Designing a minibinder against a MOSC domain-containing protein from Bacteroidota

The binder covers a surface of strands and adjoining loops on this MOSC domain-containing protein, where hydrophobic side chains lie among charged ones beside the C-terminal strand.

The target sequence is: MGKVIGIAGKEKKGTEMVVYASAKASFEHGIGDDYRGARKDDKQVSIMTIESWNRVCEELKRKIHWTKRKANIIIEGIDLENSIGDILKINDFYIEITGELIPCDAMDEVSKGLKQALTPNWRGGVFGKIISEGLIHEGDRVTLMERT

The starting binder, 93 residues long, is: MSNYEKFFKQRIIVLGFPLPVIKHEGKFYFLAQKDGKGFFIGPFSGTLEEVLKKAKKKFKKFMKKKFPELSEEEIEEIFEGFKKLAEKIKKLE

Computed backbone of the complex, before any changes:
């Protein structure tokens, strides 16, 4: 059983991520007012785990805030490896997992070695697409719904 | 928002299984949760009749394997819950 640790969005290109205590999850905008979520494609929402982020920070011997990954949702207690096609239930809404969020060269501009540290074992997180709208709050319950 | 979205959060509880049905972009997802673990059947596209036929076949196979303590009658009762929710969604189309 997992939970939401943090919620963030980038409201305009070139700005910093804004952290939310709560946000709307919508077909039109993804999470909150995130400009990337308005594309309404398979990469609408980005999700990562705090366990993966903490492991990366430990390996780099650096304290880096998870929003530097630019993810919308950071969760605890869910294994996202090989999860394409699964559904995340967050509170009372659902996200279909659509792909691995592979780190790019921009991560090394955040911290030297960050791209490589994020690369193994799906540490970079996943993309998802909202399939049911709702509200997301810090602390909400997360369940990975297994595809049968 | 469309009528489909008003009902995709509907759920019924049958024999201790919360059973939401989601329809989004022509695809049905039949979801269930028991003892903190969740699973789903789908997505399926097609007519409601085609969707329910596929969903029933896969659901019965999965439930016999995952919950061997359930009788065939109990498994059918649970699936009837899914069918009622899917029919409600179609009625609102």
């Amino acid at each position: 059983m997992g939970k939401v640790i943090g919620i963030a969005g980038k409201e305009k290109k070139g700005t910093e991520m804004v952290v939310y205590a709560s946000a709307k999850a919508s077909f039109e905008h993804g999470i909150g007012d995130d400009y990337r979520g308005a594309r309404k494609d398979d990469k609408q929402v980005s999700i990562m785990t705090i366990e993966s982020w903490n492991r990366v920070c430990e390996e780099l011997k650096r304290k880096i805030h998870w929003t530097k990954r630019k993810a919308n949702i950071i969760i605890e207690g869910i294994d996202l490896e090989n999860s394409i096609g699964d559904i995340l239930k967050i509170n009372d809404f659902y996200i279909e997992i659509t792909g691995e969020l592979i780190p790019c060269d921009a991560m090394d501009e955040v911290s030297k070695g960050l791209k490589q540290a994020l690369t193994p074992n799906w540490r970079g997180g996943v993309f998802g697409k909202i399939i049911s709208e709702g509200l997301i709050h810090e602390g909400d319950r997360v369940t990975l719904m297994e595809r049968t | 928002m469309s009528n489909y979205e008003k009902f995709f959060k509907q759920r019924i509880i049958v024999l201790g299984f919360p059973l939401p049905v989601i329809k989004h972009e022509g695809k049905f997802y039949f979801l269930a949760q028991k003892d903190g673990k969740g699973f789903f059947i789908g997505p399926f596209s097609g007519t409601l009749e085609e969707v329910l036929k596929k969903a029933k076949k896969k659901f019965k196979k999965f439930m016999k394997k995952k919950f061997p303590e359930l009788s065939e009658e109990e498994i059918e009762e649970i699936f009837e819950g899914f069918k009622k929710l899917a029919e409600k969604i179609k009625k609102l189309e």

All structures and binding effects here are computed, not measured.

Binder Ile22, Tyr29 and Leu31 cover a patch formed by target Ile87, Tyr94, Ile131 and Met145. On the binder's fourth strand, Gly38 and Phe40 form backbone hydrogen bonds with the target's C-terminal residues. Each design changes the incumbent, the best binder so far, which is initially the starting sequence.

On this prediction, p.Tyr29Ile with p.Leu31Val would make binding far weaker. Both third-strand side chains shrink: position 29 keeps target Ile87 but loses Ile131 and its hydrogen bond to Glu96, while position 31 keeps only target Tyr94. They probably cover too little of the patch.

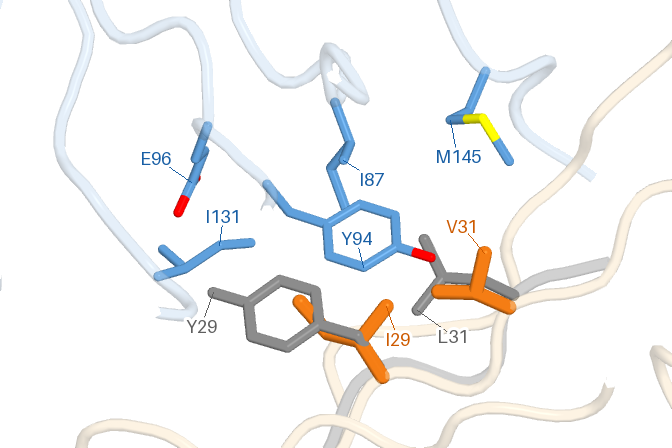
Changes p.Tyr29Ile and p.Leu31Val, with old side chains gray, new ones orange, and target residues, including Ile87 and Tyr94, blue. Throughout, dashed lines are the polar contacts of just the one model drawn; the discussion ignores those that don't recur across predictions.

Combining p.Glu5Leu, p.Phe8Asn and p.Gly38Ile leaves the modelled hold much looser than the incumbent's. The binder cannot be placed reliably, so no new contacts can be read. A branched residue at 38 might disturb backbone pairing with target Glu146.

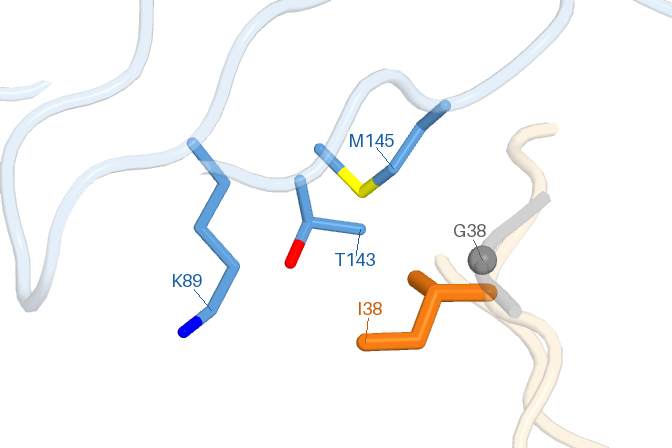
Change p.Gly38Ile beside target Lys89, Thr143 and Met145.

Predicted affinity following p.Phe8Leu and p.Ile41Met is roughly maintained, and the incumbent stays. First-strand position 8 gives up only a glancing contact with target Ser132, and methionine rests against target Thr148 as isoleucine does.

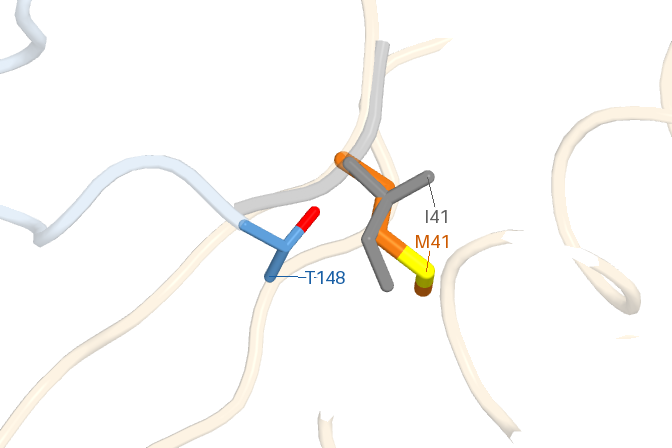
Change p.Ile41Met beside target Thr148.

The pair p.Glu25His and p.Phe39Leu is predicted to weaken binding. Loop position 25 loses its salt bridge to target Lys129, and fourth-strand position 39 keeps target Thr148 but loses Glu146. Either loss could contribute.

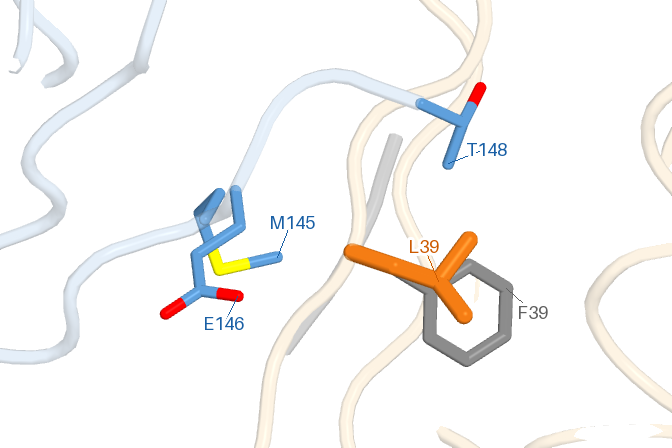
Change p.Phe39Leu with target Met145, Glu146 and Thr148.

With p.Tyr29Met and p.Gly38Trp, the computed hold is far looser. No dependable arrangement emerges, but methionine lacks the hydroxyl that bonds to target Glu96, and tryptophan may crowd the paired strands.

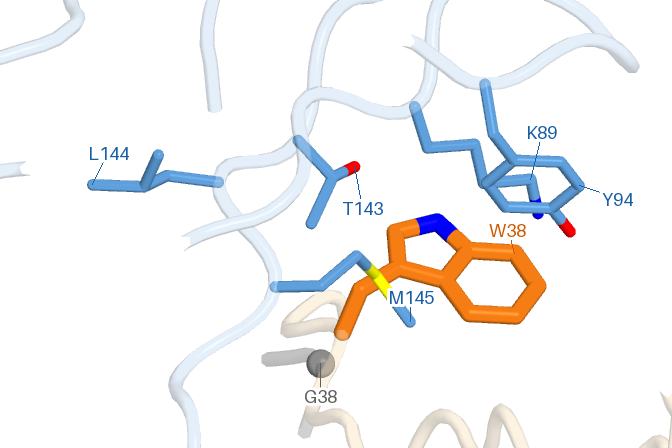
Change p.Gly38Trp, overlaid on the incumbent's pose, near target Thr143, Leu144 and Met145.

Expected affinity decreases after p.Glu25Gln and p.Phe39Val. Neutral glutamine only grazes target Lys129, and valine makes scant contact where phenylalanine lies against target Glu146 and Thr148. The same two positions change together again, so their effects remain entangled.

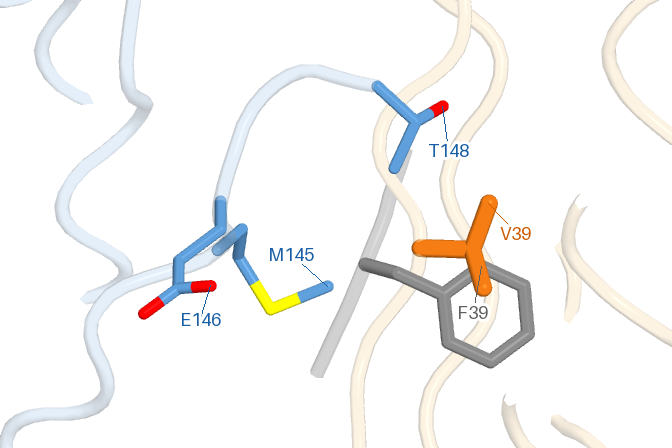
Change p.Phe39Val with target Met145, Glu146 and Thr148.

By this prediction, p.Glu5Met with p.Phe62Leu would weaken binding. Loop position 5 sheds a possible repulsion from target Glu133 but also its contact with target Phe27. Helix position 62 still meets target Thr148, while binder Gln33 loses hydrogen bonds to target Lys89 and Thr143, so part of the cost may be indirect.

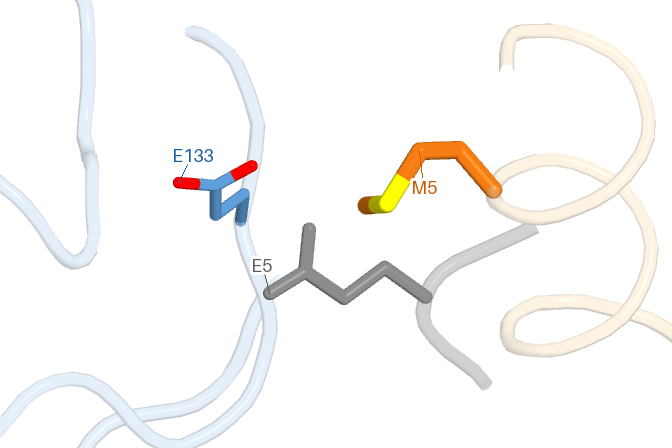
Change p.Glu5Met near target Glu133, with the old binder overlaid on the new pose.

Introducing p.Arg11Met and p.Phe62Gln loosens the modelled hold. Methionine removes a first-strand positive charge near target Lys89 but finds no lasting contact, and glutamine still touches target Thr148. The contacts do not explain the decline.

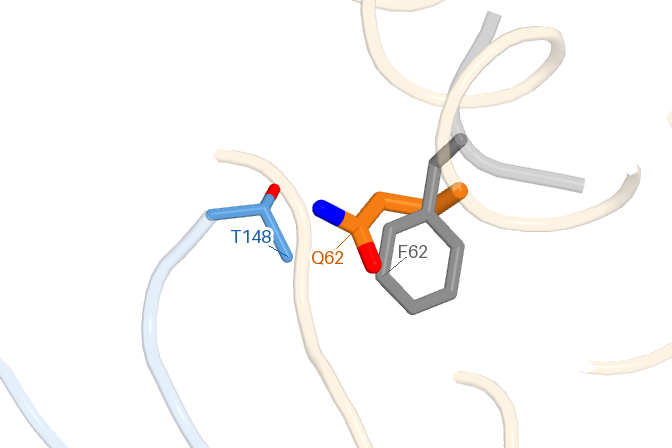
Change p.Phe62Gln beside target Thr148.

Computed affinity falls with p.Ile22Arg and p.Glu25Leu. On the second strand, arginine gains a salt bridge to target Asp92 and a hydrogen bond to Ser132 but gives up Ile131, while leucine loses the bridge to target Lys129. The new polar contacts apparently fail to repay the losses.

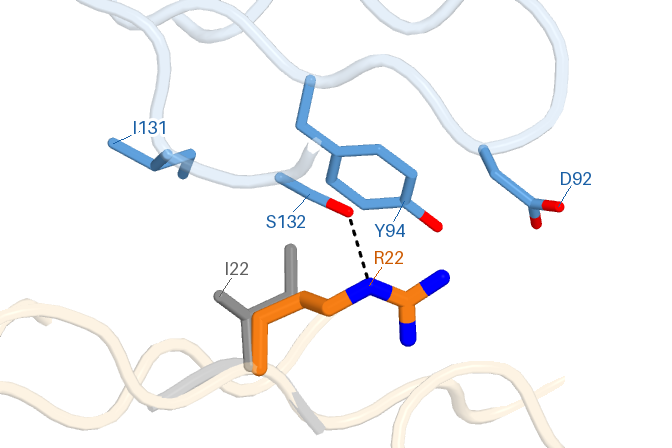
Change p.Ile22Arg among target Asp92, Tyr94, Ile131 and Ser132.

Together, p.Pro18Glu and p.Phe40Val are predicted to strengthen binding, and this design becomes the incumbent. Second-strand Glu18 brings a complementary charge just within reach of target Lys89, where proline has no lasting contact. Valine covers less of the target than phenylalanine but keeps Ile87, Arg147 and the backbone hydrogen bonds. Charge attraction or valine's preference for strands could be responsible.

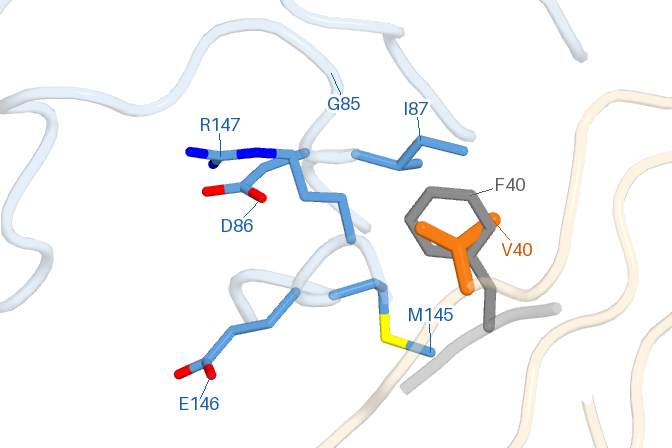
Change p.Phe40Val with target Ile87, Met145, Glu146 and Arg147.

Against this new incumbent, p.Glu18Arg, p.Glu25Leu and p.Phe62Asn leave the predicted hold looser. Arginine puts a like charge beside target Lys89, leucine loses the bridge to target Lys129, and asparagine retains target Thr148. Poorer charge matching is a plausible cause.

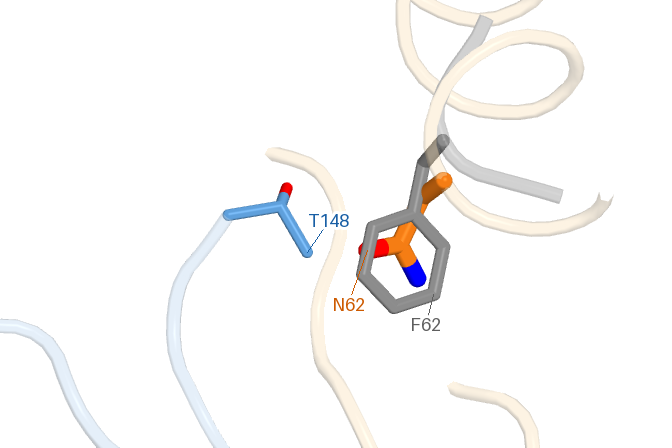
Change p.Phe62Asn beside target Thr148.

Modelled affinity drops sharply following p.Tyr29Glu and p.Ile41Glu. Position 29 trades target Ile87, Glu96 and Ile131 for a salt bridge to Arg147, and position 41 trades packing against target Thr148 for a hydrogen bond. Carboxylates seem poor substitutes for nonpolar surface here.

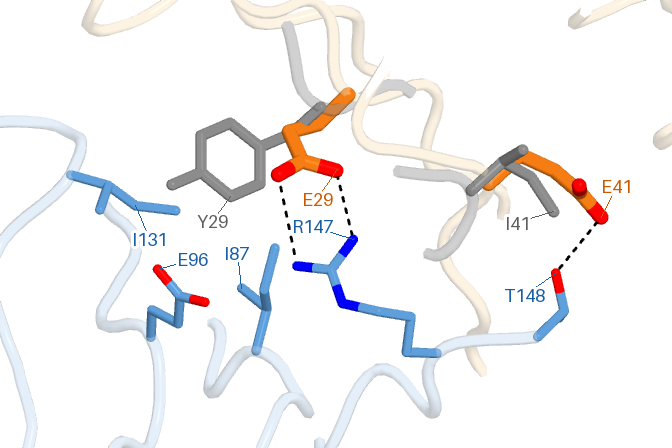
Changes p.Tyr29Glu and p.Ile41Glu with target Ile87, Ile131, Arg147 and Thr148.

On this prediction, p.Leu31Ala with p.Phe39His would make binding much weaker. Alanine no longer reaches target Tyr94 and Met145, whereas histidine gains packing and a hydrogen bond at target Thr148. The shortened residue 31 is the likelier cause, though it is not tested alone.

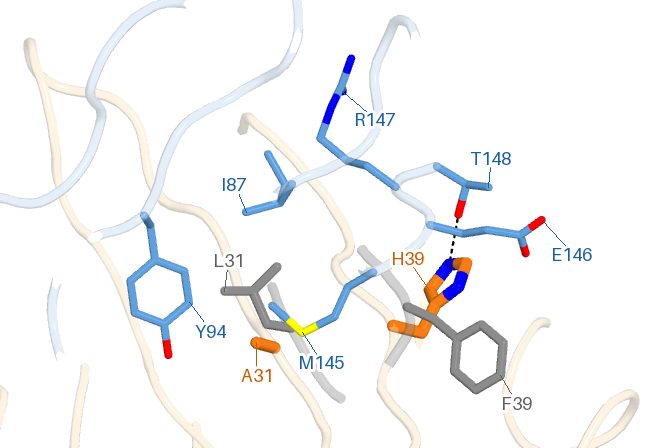
Changes p.Leu31Ala and p.Phe39His with target Tyr94, Met145 and Thr148.

The combination p.Gly36Phe, p.Val40Asn and p.Lys58Asn leaves the computed hold far looser. In the incumbent, loop Gly36 skirts target Thr143, Val40 pairs with the target strand, and helix Lys58 bonds to the backbone of target Thr148. The variant's placement is too uncertain to show which change matters.

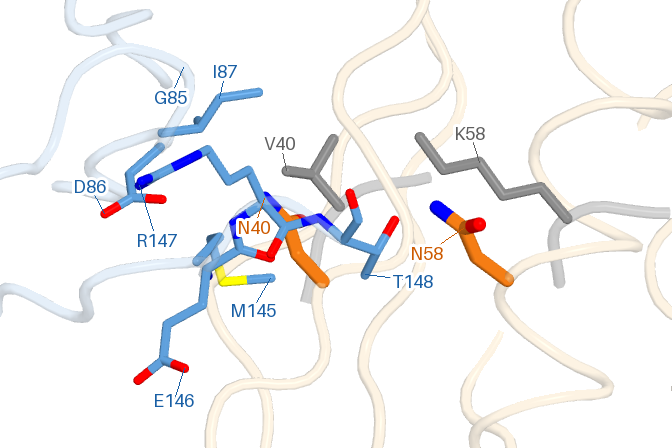
Changes p.Val40Asn and p.Lys58Asn, overlaid on the incumbent's pose, near target Ile87, Arg147 and Thr148.

Expected affinity decreases greatly with p.Tyr29Asn, p.Ile41His and p.Phe62Gln. Asparagine bonds to target Arg147 instead of covering Ile87, Glu96 and Ile131. Histidine loses target Thr148, which glutamine keeps. Lost hydrophobic packing again offers an explanation.

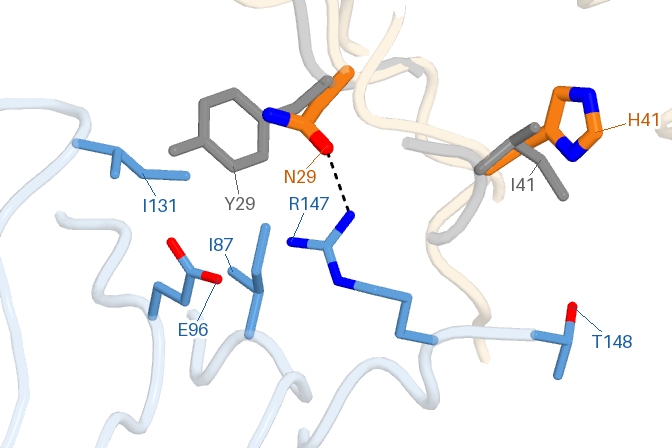
Changes p.Tyr29Asn and p.Ile41His with target Ile87, Ile131, Arg147 and Thr148.

The changes p.Phe8Tyr, p.Lys9Leu and p.Gly26Asn are predicted to strengthen binding, and all are carried forward. Where lysine only brushes target Asp92, first-strand Leu9 settles against it and Tyr94. Positions 8 and 26 make no lasting contact before or after, but binder Phe7 gains target Phe27 and Glu133, and binder Pro20 gains target Tyr94. Broader packing may explain the gain, although no single change can be credited.

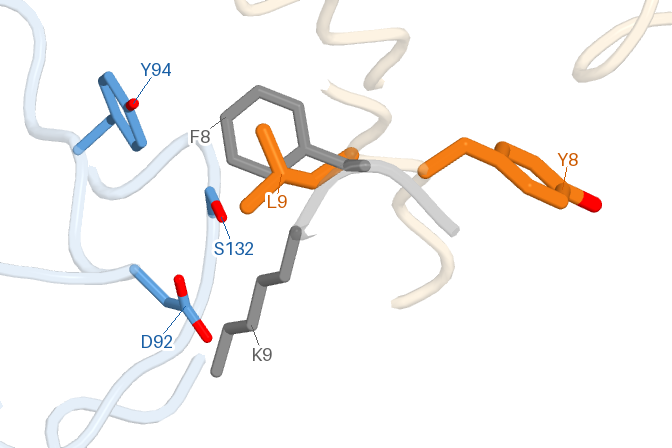
Changes p.Lys9Leu and p.Phe8Tyr near target Asp92, Tyr94 and Ser132, with the old binder overlaid on the new pose.

Adding p.Phe28Trp, p.Ala32Gly and p.Gly38Ala loosens the modelled hold. Third-strand positions 28 and 32 still have little or no target contact, and Ala38 keeps its backbone bond while touching target Met145. However, binder Leu9 loses target Tyr94, and binder Arg11 loses a salt bridge to target Asp92, suggesting that the sheet shifts.

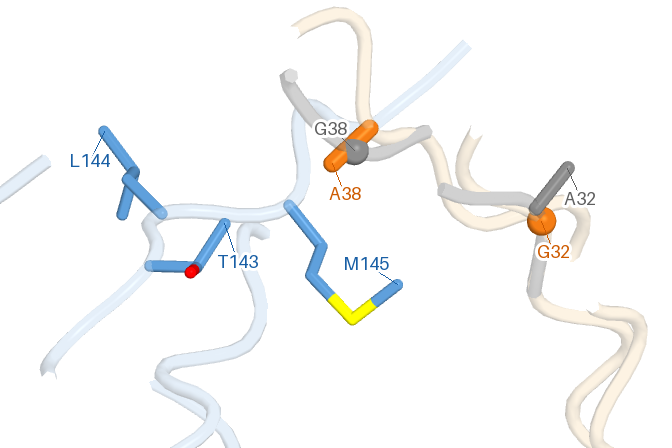
Changes p.Gly38Ala and p.Ala32Gly beside target Thr143, Leu144 and Met145.

Predicted affinity following p.Glu25Tyr and p.Val40Thr is about the same, so the incumbent stands. Threonine, branched like valine, preserves the backbone pairing and most of the packing. Salt bridges from binder Glu25 and Glu18 to target Lys129 and Lys89 disappear, suggesting that neither is indispensable.

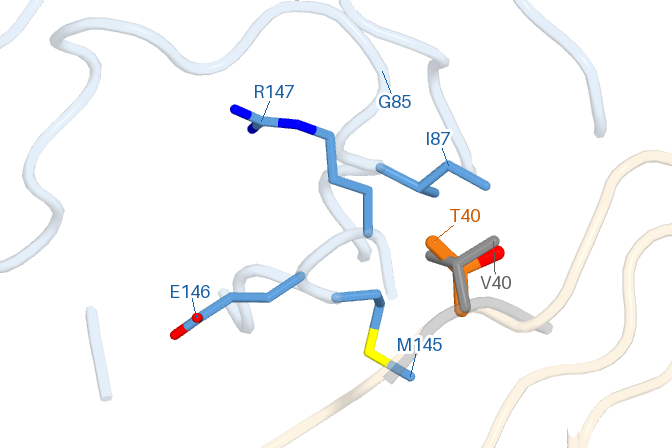
Change p.Val40Thr with target Ile87, Met145, Glu146 and Arg147.

The best design carries p.Phe8Tyr, p.Lys9Leu, p.Pro18Glu, p.Gly26Asn and p.Phe40Val. It is predicted to bind far better than the start, with a confidently modelled interface.

Its sequence is: MSNYEKFYLQRIIVLGFELPVIKHENKFYFLAQKDGKGFVIGPFSGTLEEVLKKAKKKFKKFMKKKFPELSEEEIEEIFEGFKKLAEKIKKLE

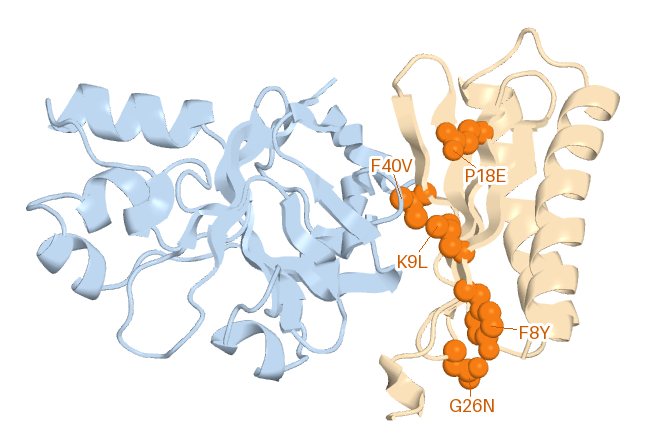
The whole complex, with the target pale blue, the binder pale orange and side chains that differ from the start as orange spheres.

The predictions favor a binder that pairs with the target's C-terminal strand and covers the neighboring hydrophobic patch. Because changes always come in groups, preferences at single positions are inferences. For pairing, they favor glycine at binder position 38 and a compact, branched valine or threonine at 40, with Phe39, Ile41 and Phe62 retained near target Thr148. For the patch, they favor binder Tyr29, whose ring spans target Ile87 and Ile131 while its hydroxyl can bond to Glu96, and aliphatic binder Leu9, Ile22 and Leu31 around target Tyr94.

Glutamates at binder positions 18 and 25 suit the nearby target lysines but appear secondary. The predictions argue against enlarging binder position 38, shortening 29 or 31, and trading hydrophobic coverage for a new salt bridge or hydrogen bond.